# Side-chain choices in a minibinder against ribosome-binding factor A

The target is bacterial ribosome-binding factor A, which helps the small ribosomal subunit mature. The site spans a helix, neighboring strands and loops, and the C-terminal helix of the sequence shown.

Target sequence: METTRQNKISRLLQKELSEIFLLQTKAMPGILISVSAVRISPDMSIARVYLSVFPSEKAEEMVKNINENMKSIRFELGTRVRHQLRIIPELKFFVDDSLDYIEKIDSLLK

Starting 76-residue minibinder: SEELVEVFEGGFRHYAILARTARRELAAIDTPAARRNVRAVRQLIREITARARAYLRANPGNRRLRRSFERFLRSQ

Co-folded model of the target and the binder:
């Protein structure tokens, strides 16, 4: 169960990471990245960031590339939140396969 | 079924986020790709909406899904 502080930090990180990815759209025309959830560890050392990537067939490659660039993303995040957080958590990014919902619905209706 | 309702609810939440993100992208930089993304997301929303309506017509007692769907529609 997440605390009120964990929830506030998760929402802050979701907002700021969403803005970071939005600014990167210039380099990735035709690919849309949204931050669907952020779950921070109780000790604030790791933030698990769940990403929805459109089109979905690009998701695994894109999330792999994002993880390879985690330090750069974390640095930018730190500049945005340095006055709110003393310690910036390590970021780990995961595919959220949420964009397959139509297929899942159709499968369950069979 | 409970699993199907959870999948609908997940879709509503995620497609709403995706729609806001696509609109923000278009507002920041108006490109053919950004316009295509907005259209693609609108199509996903149309598809899940049609399926939710059909399911609720066949299952009018599913108040959990009806409530979630109405909330989703208001956000669109």
């Amino acid at each position: 169960m997440e605390t009120t502080r964990q929830n506030k930090i998760s929402r802050l990180l979701q907002k700021e990471l969403s803005e970071i990815f939005l600014l990167q759209t210039k380099a990735m025309p035709g690919i849309l990245i949204s931050v669907s959830a952020v779950r921070i560890s109780p000790d604030m050392s790791i933030a698990r960031v769940y990403l929805s990537v459109f089109p979905s067939e690009k998701a695994e490659e894109m999330v792999k590339n994002i993880n390879e660039n985690m330090k750069s993303i974390r640095f930018e995040l730190g500049t945005r939140v340095r006055h709110q957080l003393r310690i910036i958590p390590e970021l780990k990014f995961f595919v959220d396969d949420s964009l397959d919902y139509i297929e899942k619905i159709d499968s369950l209706l069979k | 079924s409970e699993e199907l309702v959870e999948v609908f609810e997940g879709g509503f939440r995620h497609y709403a986020i995706l729609a806001r993100t696509a609109r923000r992208e278009l507002a920041a930089i108006d490109t053919p790709a950004a316009r295509r993304n907005v259209r693609a997301v609108r199509q996903l929303i149309r598809e899940i909406t049609a399926r939710a309506r059909a399911y609720l017509r066949a299952n009018p007692g599913n108040r959990r899904l009806r409530r979630s769907f109405e909330r989703f529609l208001r956000s669109q």

All structures and outcomes here come from computed predictions, not from binding measurements. Each design was compared with the parent, meaning the best design so far. Target residues are always labeled as such; all others are the binder's.

## 1. R13D+I29F

R13, on helix 1, had no stable target contact, while loop residue I29 lay against target K26. The pair was predicted to be neutral and was not kept. D13 also made no lasting contact, whereas F29 added target L22 and L23. Either that added little, or the mutations offset each other.

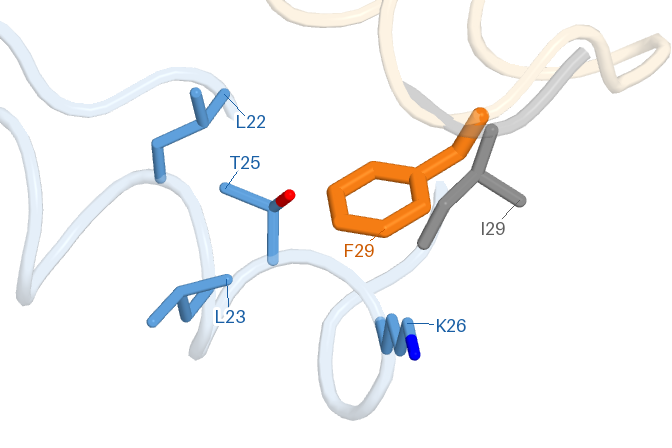
I29F beside target L22, L23 and K26, with the old side chain gray, the new one orange and target residues blue. Each close-up shows one of several predicted models, with close polar atoms joined by dashes; the text follows the consensus of the predictions, so the two can differ.

## 2. I17H+R51W

I17, on helix 1, grazed target strand residues S34 to S36. R51, on helix 2, touched target I102 and I105 and formed a salt bridge with target D106. The result was a predicted loss, so the parent stayed. H17 only brushed target S34. W51 extended to target L109 but gave up the charge pair, a plausible cost.

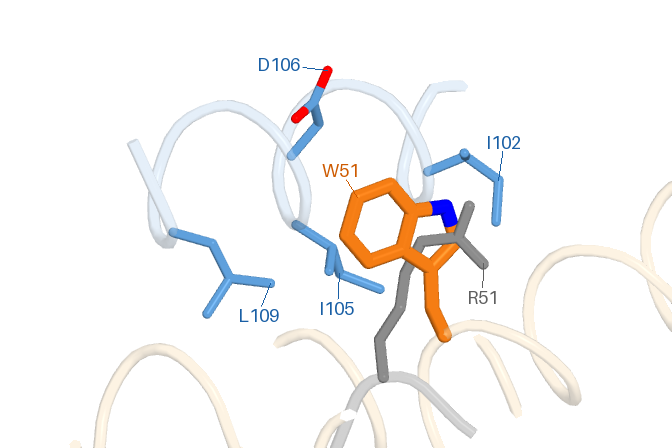
R51W with target I102, I105, D106 and L109.

## 3. I17A+E25S

Both helix 1 residues made only marginal contacts, I17 around target S34 and E25 with target L22, T25, I31 and L32. This design was expected to be a stronger binder and became the parent. A17 and S25 remained marginal, so contacts do not explain the gain. Removing an unpaired charge near hydrophobic residues may have helped.

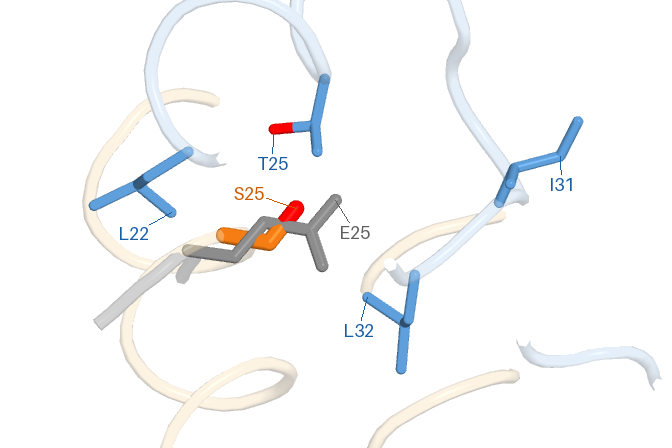
E25S with target L22, T25, I31 and L32.

## 4. L18S+A28Y

On helix 1, L18 sat against target L32, F54 and L99, and A28 just reached target K26. The mutations were predicted to be deleterious and were dropped. Y28 engaged target L23 and K26, but S18 merely skimmed target L32 and S34. Losing leucine's hydrophobic packing probably outweighed the tyrosine's contacts.

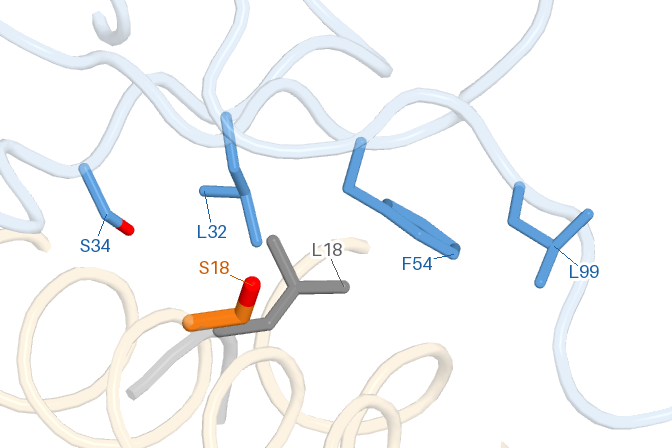
L18S with target L32, S34, F54 and L99.

## 5. E47L+R51F

E47, on helix 2, touched target I102, one turn from R51 and its salt bridge to target D106. The design was inferior by the score and was set aside. L47 still met target I102, and F51 added target L109. As with tryptophan, an aromatic ring seemingly did not make up for the charge pair, though E47L may also have mattered.

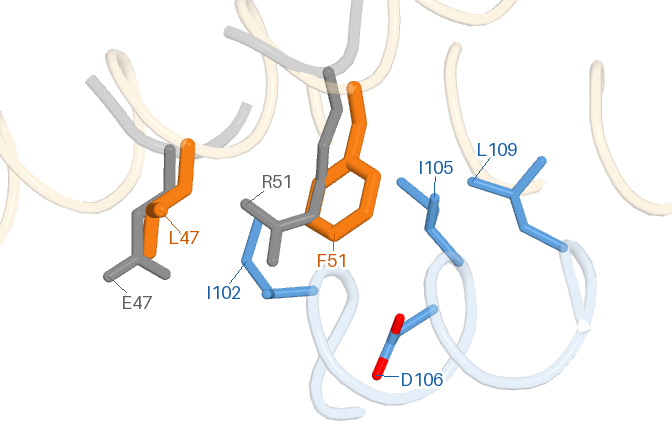
R51F and E47L with target I102, I105, D106 and L109.

## 6. A33H+R51N

A33, on helix 2, rested on target loop residue P29, while R51 spanned target I102, I105 and D106. A weaker binder was predicted, leaving the parent in place. H33 added target G30, but N51 retained only target I105. Asparagine, short and uncharged, probably replaced neither arginine's reach nor its salt bridge.

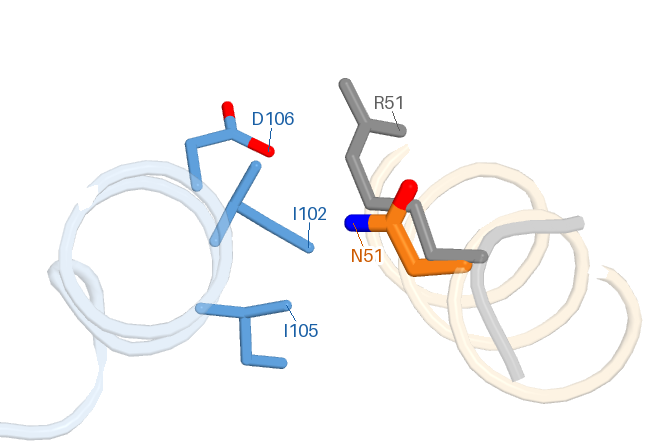
R51N with target I102, I105 and D106.

## 7. E3F+R24Y

On helix 1, E3 touched target L108, while R24 lay on target L22 and paired with target E19. The combination gave a predicted loss and was discarded. Both rings kept the old packing partners, but the salt bridge disappeared, as did hydrogen bonds from H14 and Y15. Those polar losses are a likely explanation.

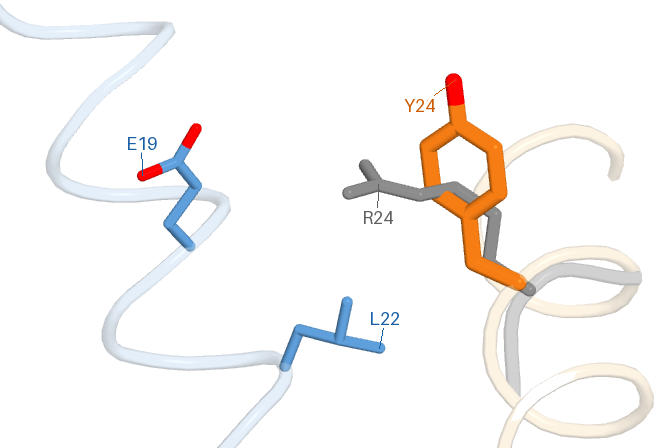
R24Y with target E19 and L22.

## 8. Y15W+T21W

Y15, midway along helix 1, hydrogen-bonded to the backbone of target L99 and touched target Y101 and I102. T21 sat on target L32. The predicted loss was large, and neither mutation was kept. W15 lacked the hydrogen bond, and W21 instead met target S18, L22, I33 and S34. Two bulky rings may have disturbed how the helix sat, since V7 also lost target L108.

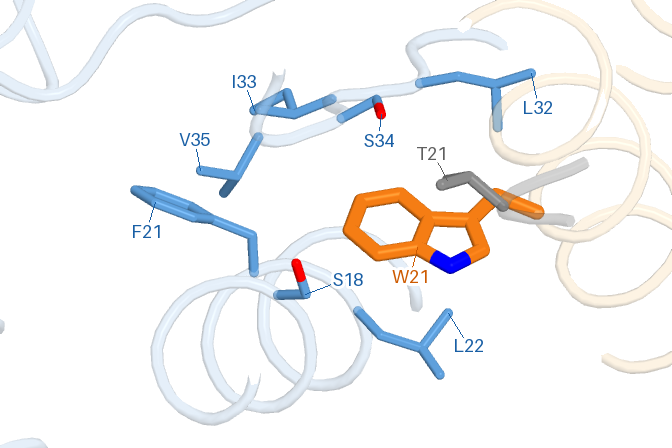
T21W with target S18, L22, L32, I33 and S34.

## 9. V7L+A17L

V7, early in helix 1, contacted target K104, I105 and L108, whereas A17 scarcely reached target S34. Superior by the score, this design became the parent. L7 kept the same partners, L17 settled onto target S34 and S36, and T21 gained a hydrogen bond to target S34. Either leucine could have helped by filling space more closely.

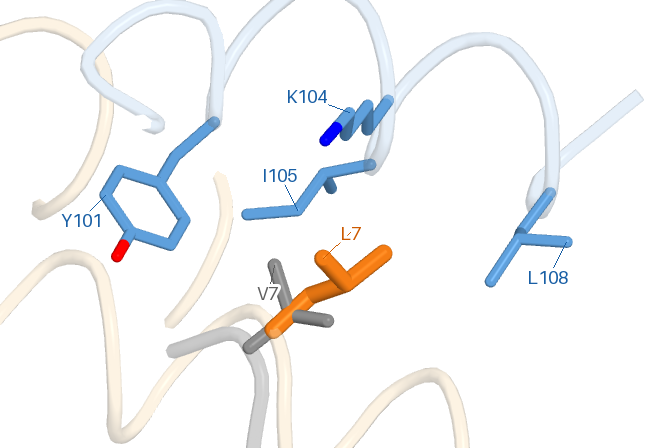
V7L with target Y101, K104, I105 and L108.

## 10. F8D+N37L

F8, on helix 1, lay against target I105, and N37, on helix 2, against target G30, L32 and F54. This design was expected to be a far weaker binder and was rejected. It could not be placed reliably on the target, so its contacts are unknown. Putting a charge against isoleucine is a plausible cause, but N37L cannot be excluded.

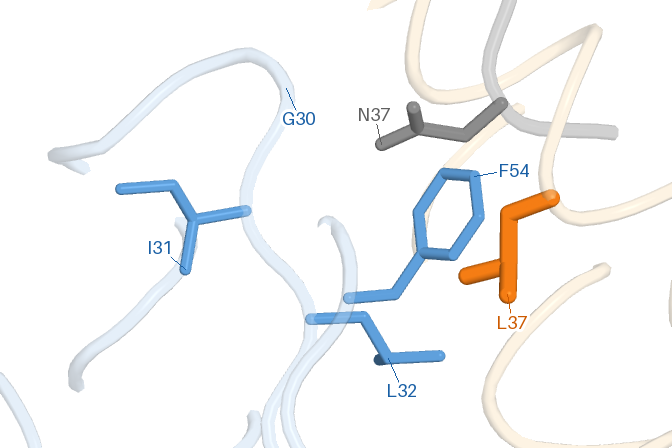
N37L with target G30, I31, L32 and F54.

## 11. I29Q+I48T

I29 touched target K26, and I48, on helix 2, covered target I102 and I105. The pair was predicted to be deleterious, and the parent stood. Q29 and T48 kept only glancing contacts, with target K26 and I102 respectively. The polar replacements probably sacrificed useful nonpolar packing.

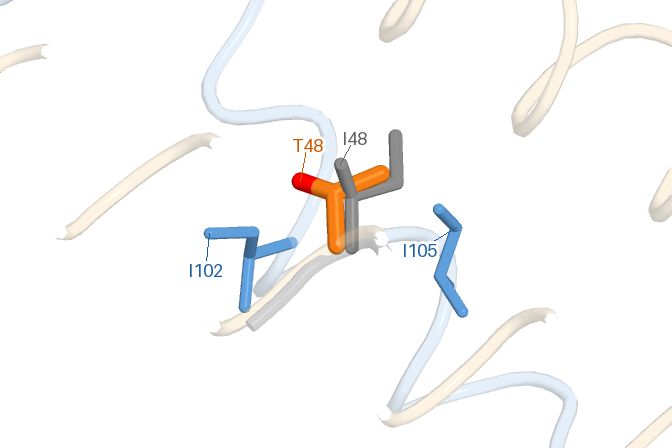
I48T with target I102 and I105.

## 12. S25Q+I29F

S25 lay at the fringe of target L22, T25 and L32, with I29 against target K26. A predicted gain made this the next parent. Q25 hydrogen-bonded to target T25 and the backbone of target I31, and both it and A22 packed against target L32. F29 added target L23. Glutamine's reach and hydrogen bonding offer a likely explanation, although I29F, also present in the neutral design 1, was never tested alone.

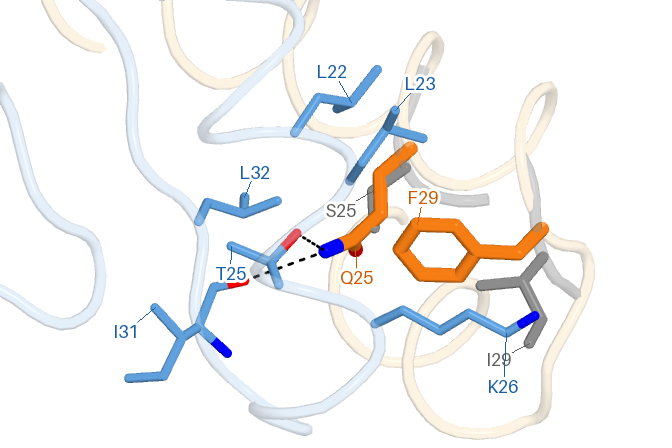
S25Q and I29F with target L23, T25, K26, I31 and L32.

## 13. H14Y+F29E

H14, on helix 1, hydrogen-bonded to target D97 and touched target Y101, while F29 covered target L23 and K26. The design was far inferior by the score and went no further. Y14 met target S52, S98 and Y101 without that bond. E29 kept only target K26, and Q25 lost its bond to target T25. Lost hydrogen bonds and hydrophobic cover may both have contributed.

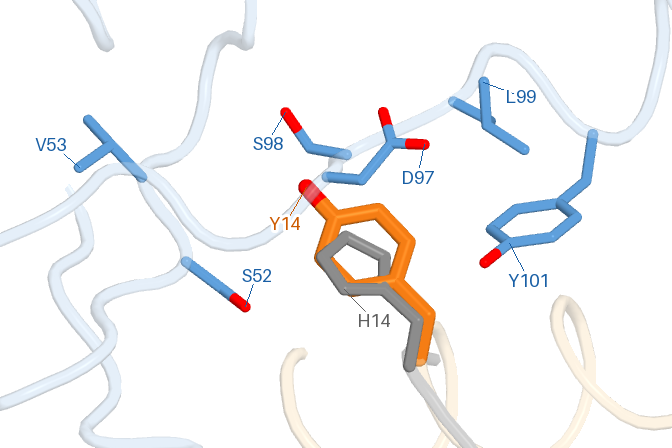
H14Y with target S52, D97, S98 and Y101.

## 14. R24Q+N37Q

R24 formed a salt bridge with target E19, and N37 rested on target G30 and L32. Predicted binding weakened, so the parent was retained. Q37 gained target F54 and a hydrogen bond to the backbone of target G30, while Q24 kept only target L22. As in design 7, the missing salt bridge is a reasonable suspect.

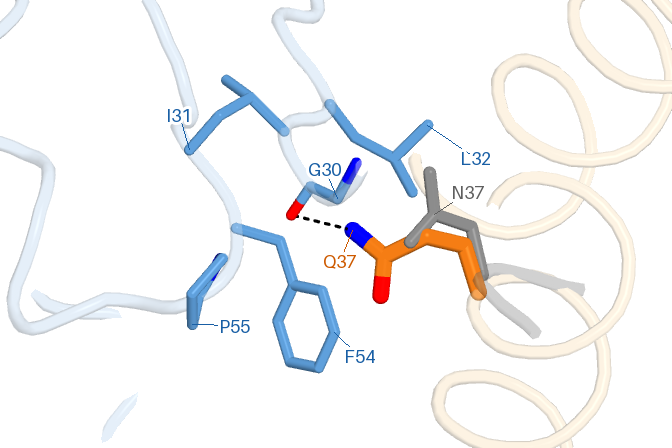
N37Q with target G30, L32 and F54.

## 15. L7V+R13D

L7 contacted target K104, I105 and L108, and R13 still lacked a stable partner. The outcome was a predicted loss, and both mutations were dropped. V7 touched the same residues and D13 none steadily, so the contacts explain little. Valine may fit less snugly, or the charge reversal may be unfavorable at a distance.

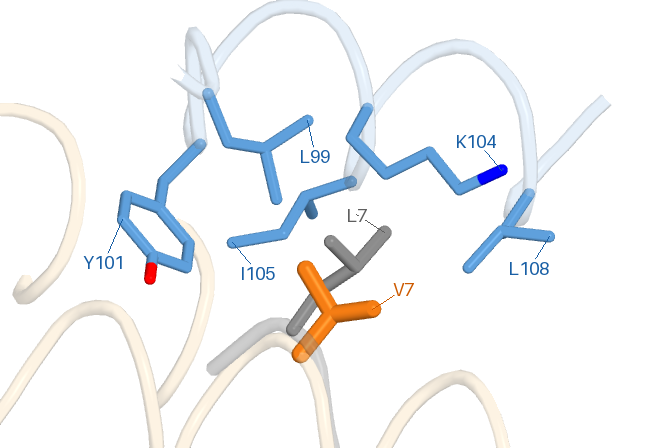
L7V with target K104, I105 and L108.

## 16. G11I+L44I

G11, on helix 1, made faint contact with target Y101, and L44, on helix 2, leaned on target F54. This pair was predicted to be deleterious and was not adopted. I44 kept its partner and I11 met target Y101, I102 and I105, but L7 lost target L108 and H14 lost target D97. Added bulk at position 11 may have displaced its neighbors.

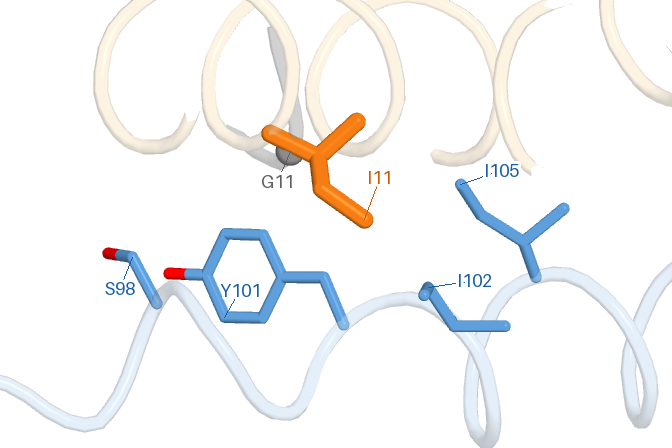
G11I with target S98, Y101, I102 and I105.

## What the target wants from a binder

The best was design 12, carrying V7L+I17L+E25Q+I29F relative to the start. It was far superior to the start by the score, with a confidently predicted interface.

Final sequence: SEELVELFEGGFRHYALLARTARRQLAAFDTPAARRNVRAVRQLIREITARARAYLRANPGNRRLRRSFERFLRSQ

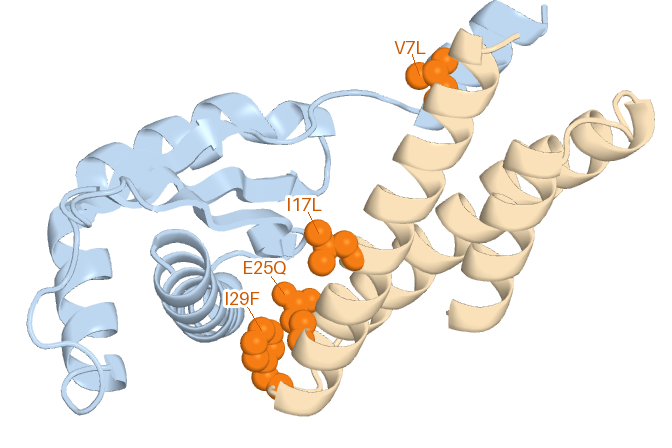
The final complex, with the target pale blue, the binder pale orange and side chains that differ from the start as orange spheres.

Because mutations came in pairs, individual preferences are inferences. The predictions favor hydrophobic side chains on three patches: L7, F8 and I48 around target I105; L17 and L18 on the target's strands; and F29 against target L23 and K26. Between and around these they favor matched polar partners: R24 and R51 for target E19 and D106, and H14, T21 and Q25 for hydrogen bonds to target D97, S34 and T25, respectively.

They disfavor trading either arginine for an uncharged residue, putting polar groups into the hydrophobic patches, and adding bulk at positions 11, 15 or 21. Extra contacts generally brought no predicted gain when they came at the cost of a salt bridge or hydrogen bond.